The site on this DUF2023 domain-containing protein poses a mixed chemical problem. Nonpolar and aromatic side chains lie among charged and polar ones, so a binder has to cover greasy surface while leaving the neighboring charges with partners or access to water.

Target sequence: MAQSTYQVKPPAVACFGQYLYEYRKGVRQLFMLTMSPNEAQGMKKRLERESIDCHIQEICPTKVNLYFGRTSCVEVVRAIVNKPLYELTSEEDFILGTLLGYDIQQQCLRFLTRTGRQSQERMVIH

Starting design, a 77-residue minibinder: SKLEEIIAELQNDLYVFFRQNYGFLPFSPDALKEAVEEFIEENGEYELSNGETLTSEQIRELAAMILDKFIKKRRRR

Computed backbone of the complex, before any changes:
């Protein structure tokens, strides 16, 4: 395995603490982490103690996506993430990406590309 | 089935990887191939959450199946 150039993603537990900090500061309103069901249950209990809403999406018996944040955002997630993420409509995909705080220009471009309304070439990736 | 679970896990991980690193879901054969190669480079042999591994060749085959699904979905419009 060549490791000299790829970025290492931190474990879900490490990201969870940083995301809680960002949530408390109001920087972002919705977060998503991928983890085992056992890890998700532990984090769910922590979130419940702090009165932070969450939703768990089963991917397979050993892997889930955990969404957490402001209740209105999580309610939207419950409404649209009732299917695999690759089955989201272009509108649902845009809503999710925007709620998760990804770059809004990239989410708009992604939406235009998916709906066949592409009017811009891929410009710059930062 | 077992294959369906593997595809579901890989599709989710590809979706997450592409959104986190590109902000885009690859939508053309060339863009998907390039993004899959970068995924393989970062992960090497991809380990499923049940401990089983997929070789780079297996990942490419599954990604091609995923791409065919997207192509068929666009043709229906």
């Amino acid at each position: 395995m060549a490791q000299s150039t790829y970025q290492v993603k931190p474990p879900a537990v490490a990201c969870f603490g940083q995301y809680l900090y960002e949530y408390r500061k109001g920087v972002r309103q919705l977060f998503m982490l991928t983890m085992s069901p056992n890890e998700a249950q532990g984090m769910k209990k922590r979130l419940e103690r702090e009165s932070i809403d969450c939703h768990i999406q089963e991917i397979c018996p050993t892997k889930v996506n955990l969404y957490f944040g402001r209740t209105s955002c999580v309610e939207v997630v419950r409404a649209i993430v009732n299917k695999p993420l690759y089955e989201l409509t272009s509108e649902e995909d845009f809503i999710l990406g925007t709620l998760l705080g990804y770059d809004i220009q990239q989410q708009c471009l992604r939406f235009l590309t998916r709906t066949g309304r592409q009017s811009q070439e891929r410009m710059v990736i930062h | 089935s077992k294959l369906e679970e593997i595809i579901a896990e890989l599709q989710n991980d590809l979706y997450v990887f592409f959104r986190q690193n590109y902000g885009f879901l690859p939508f053309s054969p060339d863009a998907l191939k390039e993004a899959v190669e970068e995924f393989i480079e970062e992960n090497g042999e991809y380990e499923l959450s049940n401990g089983e591994t997929l070789t780079s060749e297996q990942i490419r085959e599954l990604a091609a199946m995923i791409l065919d699904k997207f192509i068929k979905k666009r043709r229906r419009r």

Every structure and outcome here is computed, with verdicts coming from a predicted interface rather than an experiment. All edits are to the binder, and each variant is compared with the current lead, initially the starting design.

## Variant 1: Q11E and N21I

In helix 1, Q11 packs against and hydrogen-bonds to target Y86, while N21 has no steady contact. The calculation finds little difference. In a shifted pose, E11 keeps the packing without the hydrogen bond, and I21 stays free. Binder L25 also reaches Y86, which may compensate.

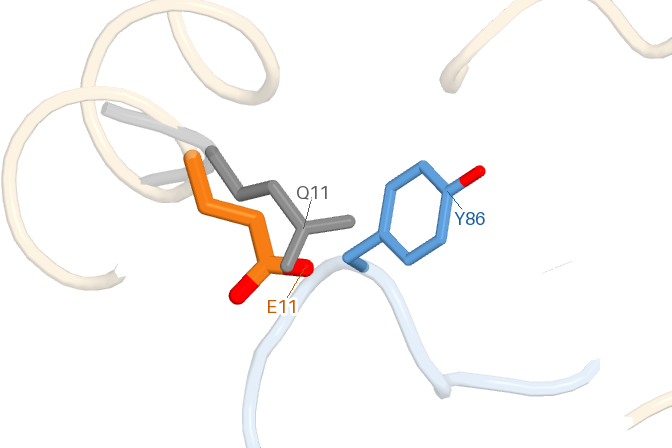
Q11E beside target Y86, with the old side chain gray, the new one orange and target residues blue. In every panel, a dashed line is a polar contact in that particular model; only those that persist from model to model count as bonds in the text.

## Variant 2: N50E

Loop residue N50 only grazes target T62. The variant scores level with the current lead. E50 packs on T62, but binder S49 slips off target K63, plausibly an even trade.

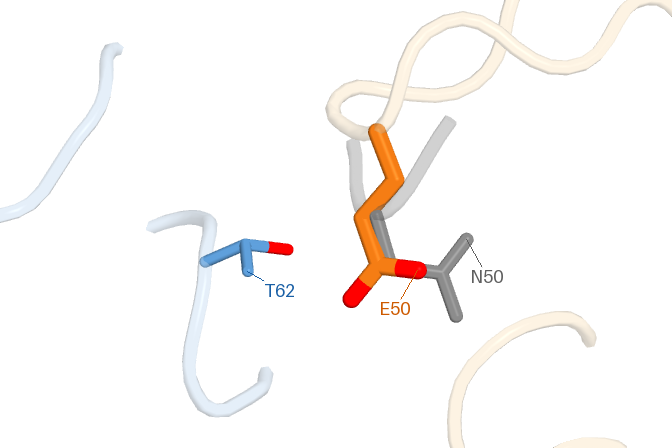
N50E beside target T62.

## Variant 3: Y15V and N50R

Y15, in helix 1, rests on target L85 and hydrogen-bonds to D93, while N50 brushes T62. The pair is disfavored by the calculation, and no reliable pose emerges. Valine may be too short to replace the ring, or arginine may sit poorly near target K63; the two effects cannot be separated.

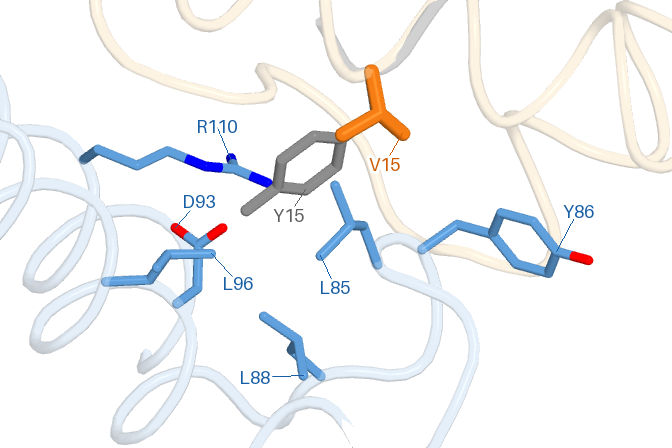
Y15V with target L85, D93 and their neighbors.

## Variant 4: Q11E

This time Q11, the partner of target Y86, changes alone. The modelled interface holds steady. E11 again packs without the hydrogen bond, suggesting that bond is dispensable. As the pose shifts, binder K73 gains target E87, while V16 and S49 lose their packing on target M32 and K63.

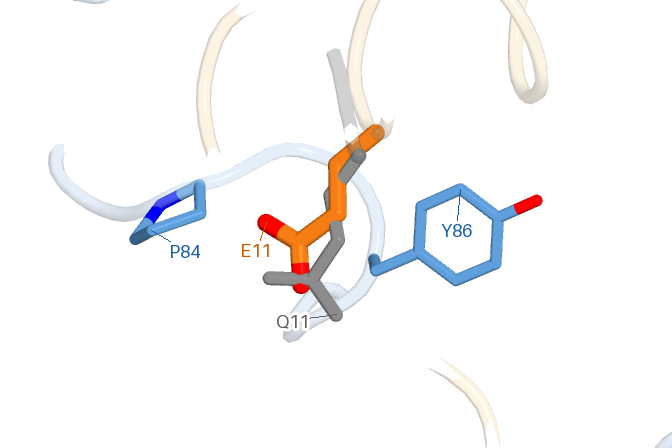
Q11E with target P84 and Y86.

## Variant 5: V16S and F27T

V16 in helix 1 touches target M32, and loop residue F27 lies against T113. The modelled interface deteriorates, leaving the placement uncertain. Both edits remove hydrophobic surface. Variant 4 loses the V16 contact harmlessly, which points tentatively to F27, but neither edit is tested alone.

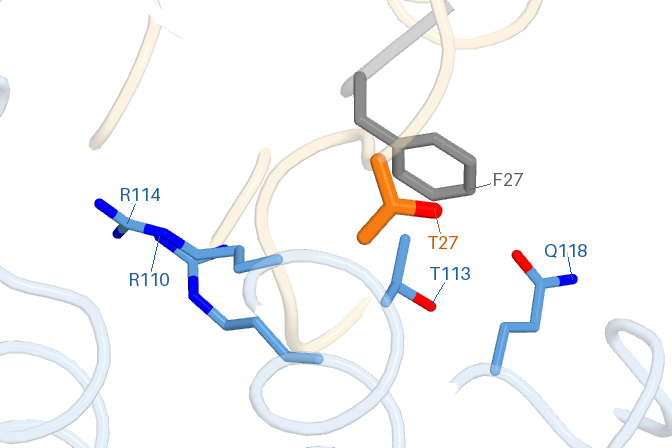
F27T, overlaid on the earlier design's pose, with target R110, T113, R114 and Q118.

## Variant 6: E42M

E42, in helix 2, has no lasting contact with the target. The score is essentially unchanged. Methionine finds no partner either, so its added hydrophobicity probably goes unused.

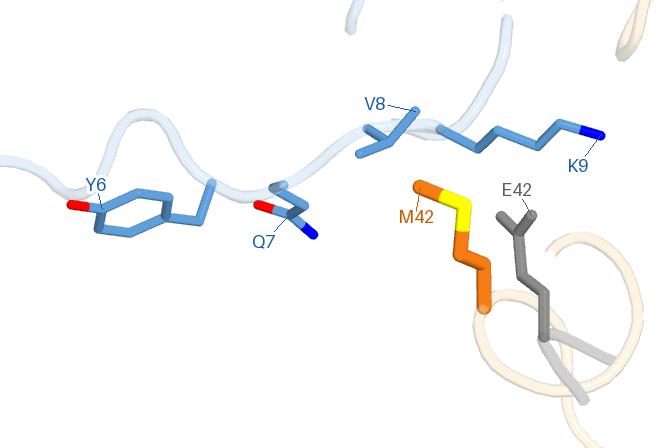
E42M with target Y6, Q7, V8 and K9.

## Variant 7: N12L

N12, in helix 1, packs on target I59 and hydrogen-bonds to N65. This variant underperforms in silico and cannot be placed with confidence. Leucine is bulkier and wholly nonpolar, which likely suits this partly polar spot badly.

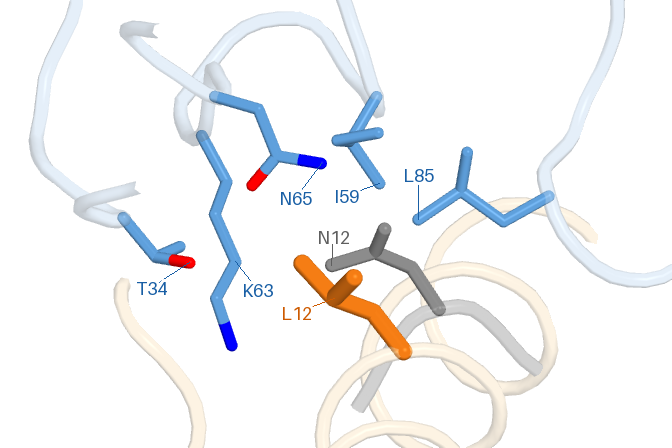
N12L with target T34, I59, K63, N65 and L85.

## Variant 8: E41Q

E41 is another helix 2 residue without a steady partner. Removing its charge makes no appreciable difference to the calculation. Q41 also stays clear of the target, presumably explaining the indifference.

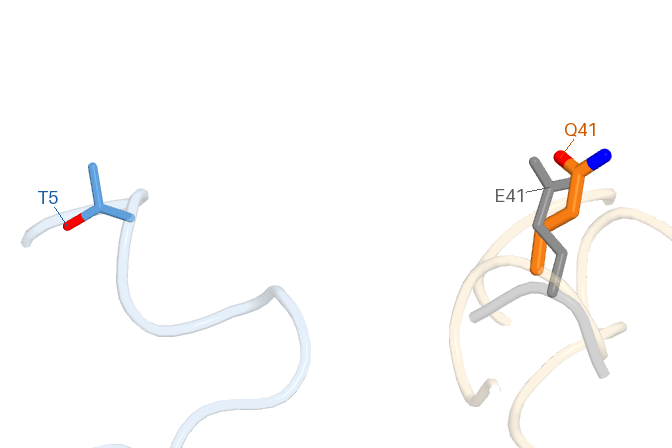
E41Q near target T5.

## Variant 9: N12T and G23N

N12 contacts target I59 and N65, while loop residue G23 skims Q106, Q107 and R110. The result is a tie with the current lead. T12 keeps I59 but loses the N65 bond, and N23 packs on R110 as binder L25 leaves it. Alongside N12L, this suggests that a small polar side chain matters more than that particular bond, though G23N could be compensating.

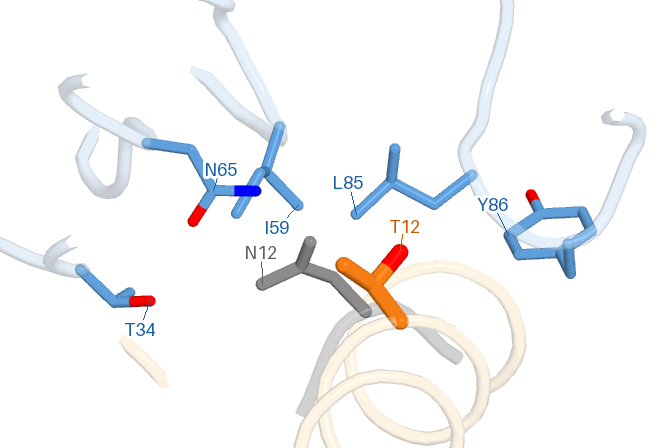
N12T with target T34, I59, N65, L85 and Y86.

## Variant 10: Q11I and R19N

Q11 engages target Y86. R19, also in helix 1, forms a salt bridge with target D93, hydrogen-bonds to its backbone and to Q107, and packs on Y102 and the like-charged R110. The variant scores below the current lead, with no dependable pose. Asparagine lacks arginine's reach and charge, a likely cause, although Q11I may contribute.

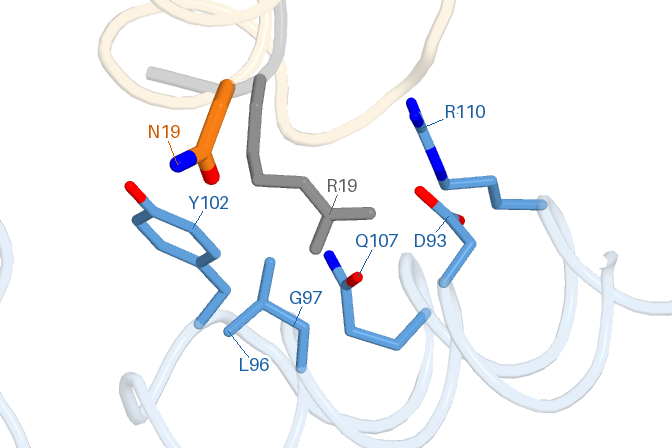
R19N, overlaid on the earlier design's pose, with target D93, Y102, Q107, R110 and their neighbors.

## Variant 11: E5A

E5, early in helix 1, leans on target P61. The calculation treats the edit as neutral. A5 only brushes C60, and the shifted pose brings binder F70 onto target Y86. The P61 contact appears replaceable.

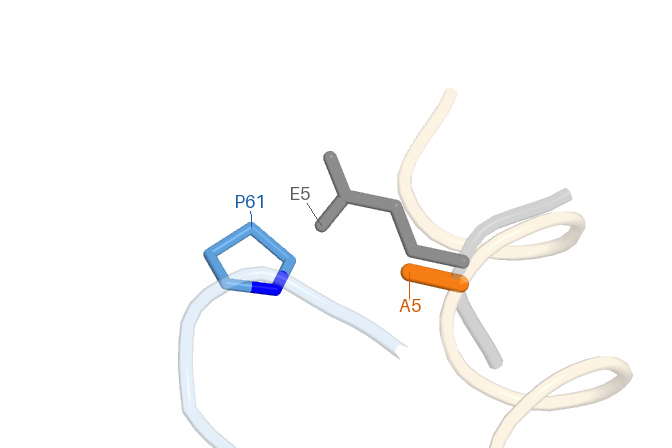
E5A beside target P61.

## Variant 12: E42K

This edit reverses the charge of E42, which has no steady partner. The variant performs on a par with the current lead. The pose moves, but K42 remains unengaged, so charge here seems unimportant.

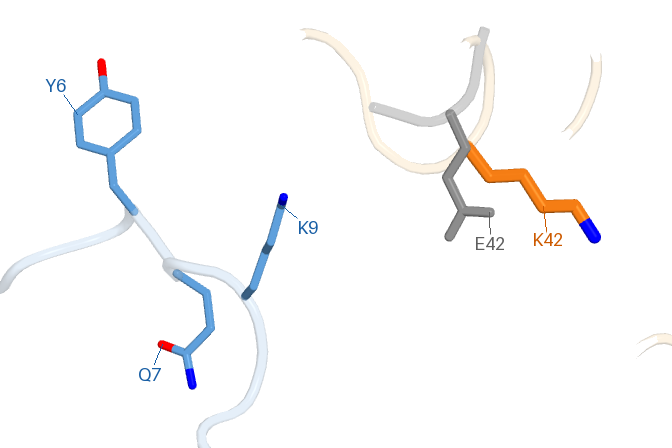
E42K with target Y6, Q7 and K9.

## Variant 13: F24A and K73E

Loop residue F24 lightly touches target R110, and K73 in helix 3 grazes E87. The modelled interface is about as good as before. A24 still grazes R110, and E73 skims Y86 and E87. Such glancing contacts probably contribute little in this pose.

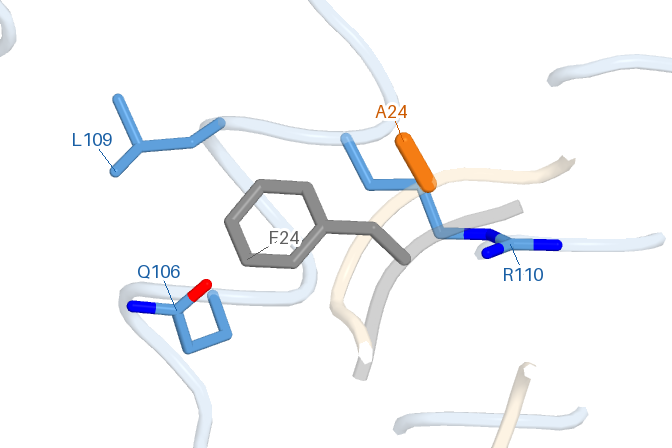
F24A with target Q106, L109 and R110.

## Variant 14: E9D

E9, in helix 1, packs on target C60 and K63 and forms a salt bridge with the latter. Shortening it leaves the score much the same. D9 preserves all of this in an adjusted pose, and binder D13 and Y46 gain polar contacts with target K9 and K63, respectively. Either acid apparently serves.

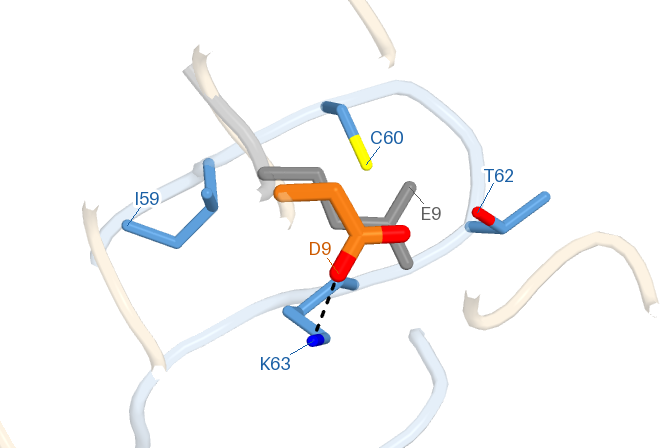
E9D with target I59, C60, T62 and K63.

## Variant 15: N21W and Y22Q

At the end of helix 1, N21 has no steady contact and Y22 just reaches target Q106. Neither design outperforms the other in silico. W21 finds nothing to pack against and Q22 still grazes Q106, so side-chain identity seems to count for little here.

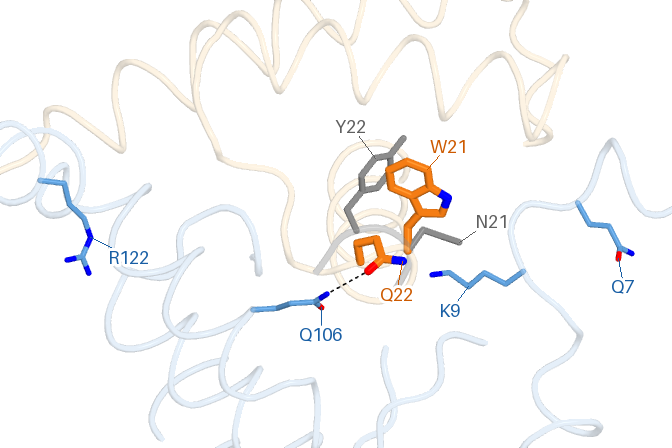
N21W and Y22Q with target Q7, K9, Q106 and R122.

## Variant 16: L25S and E45S

Both are loop positions: L25 packs on target R110, and E45 has no steady partner. The modelled interface improves greatly, and this variant becomes the current lead.

S25 makes a backbone hydrogen bond with R110, while S45 stays free. The binder resettles, with A8 on target I59 and Q11 hydrogen-bonded to the backbone of L85 and Y86. Binder R19 escapes its close approach to the positive R110, though the Y15 bond to target D93 and the V16 contact with M32 are lost. A smaller residue at 25 may permit this seating, but E45S could share the credit.

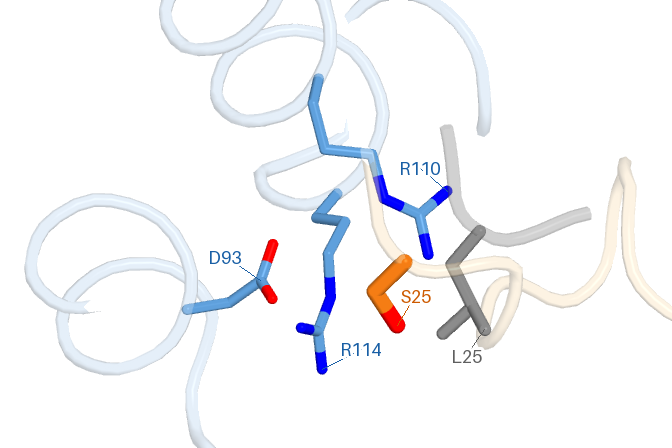
L25S with target D93, R110 and R114.

## Variant 17: R19E and I66A

In the new lead, R19 still engages target D93, Y102 and Q107, and I66 in helix 3 packs on Y86. The pair is strongly disfavored by the calculation, with no trustworthy pose. Glutamate would face the negative D93, and alanine would strip cover from Y86. Either could hurt, although both variants that replace R19 fare poorly.

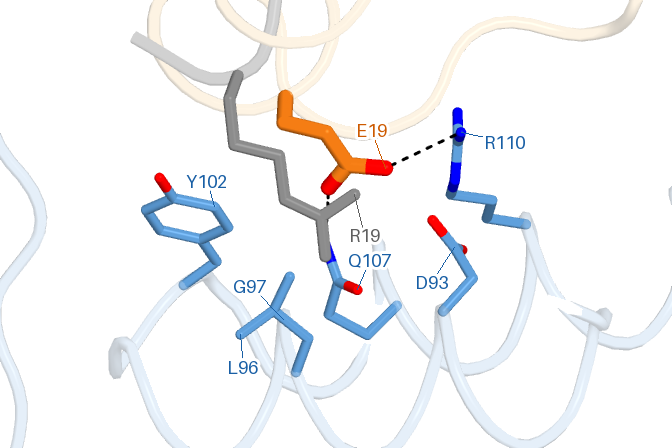
R19E with target D93, Y102, Q107, R110 and their neighbors.

## Variant 18: S49Y

Loop residue S49 hydrogen-bonds to target T62. The variant scores far below the current lead. Y49 packs on K63 instead, and the pose shifts: binder Q11 loses its bonds to the target backbone, Y15 leaves target M32 and regains D93, and R19 again crowds target R110. The large ring seems to undo much of the seating gained in variant 16.

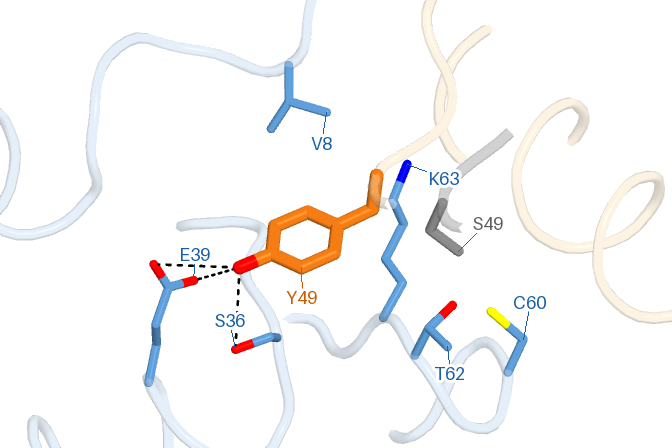
S49Y with target C60, T62, K63 and their neighbors.

## Variant 19: N43H

N43, in helix 2, makes no steady target contact. The edit is favored by the calculation and is carried forward. H43 has no partner either, but binder N12 gains a hydrogen bond to target T34, S28 packs on R114, and F70 on Y86. The effect looks indirect, and the contacts do not explain how it arises.

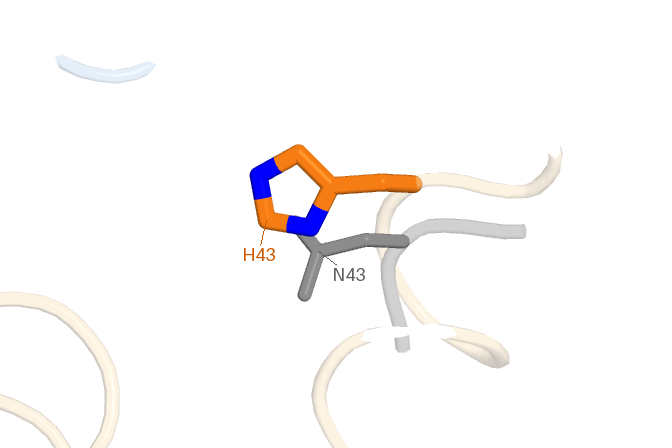
N43H, with no target residue close enough to be drawn.

## What the predictions favor

The best design overall is variant 19, carrying L25S, N43H and E45S. It scores far above the start, with a confidently predicted interface.

Final sequence: SKLEEIIAELQNDLYVFFRQNYGFSPFSPDALKEAVEEFIEEHGSYELSNGETLTSEQIRELAAMILDKFIKKRRRR

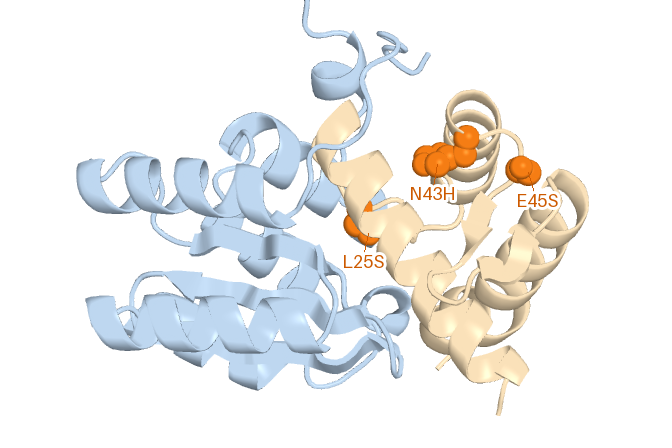
The final complex, with the target pale blue, the binder pale orange and side chains that differ from the start as orange spheres.

The predictions favor an interface carried by helix 1. They point to arginine at 19 for target D93, Y102 and Q107, a small polar residue at 12 near T34 and N65, and acids at 9 and 13 for K63. Binder Q11 bonds to the backbone of target L85 and Y86, while Y15, F27, I66 and F70 cover the hydrophobic patch around them. Support for those large side chains comes from modelled contacts and paired edits only.

In the loops, the calculation prefers serine to tyrosine at 49, beside target T62, and favors serines at 25 and 45 together. In the final model, binder S28 and D30 give target R110 polar partners.

The changes to avoid are leucine at 12, a bulky ring at 49 and, with less certainty, losing the arginine at 19 or shrinking the hydrophobic side chains at 15, 27 and 66. The edits tried at 21, 41 and 42 leave the predicted binding about where it was.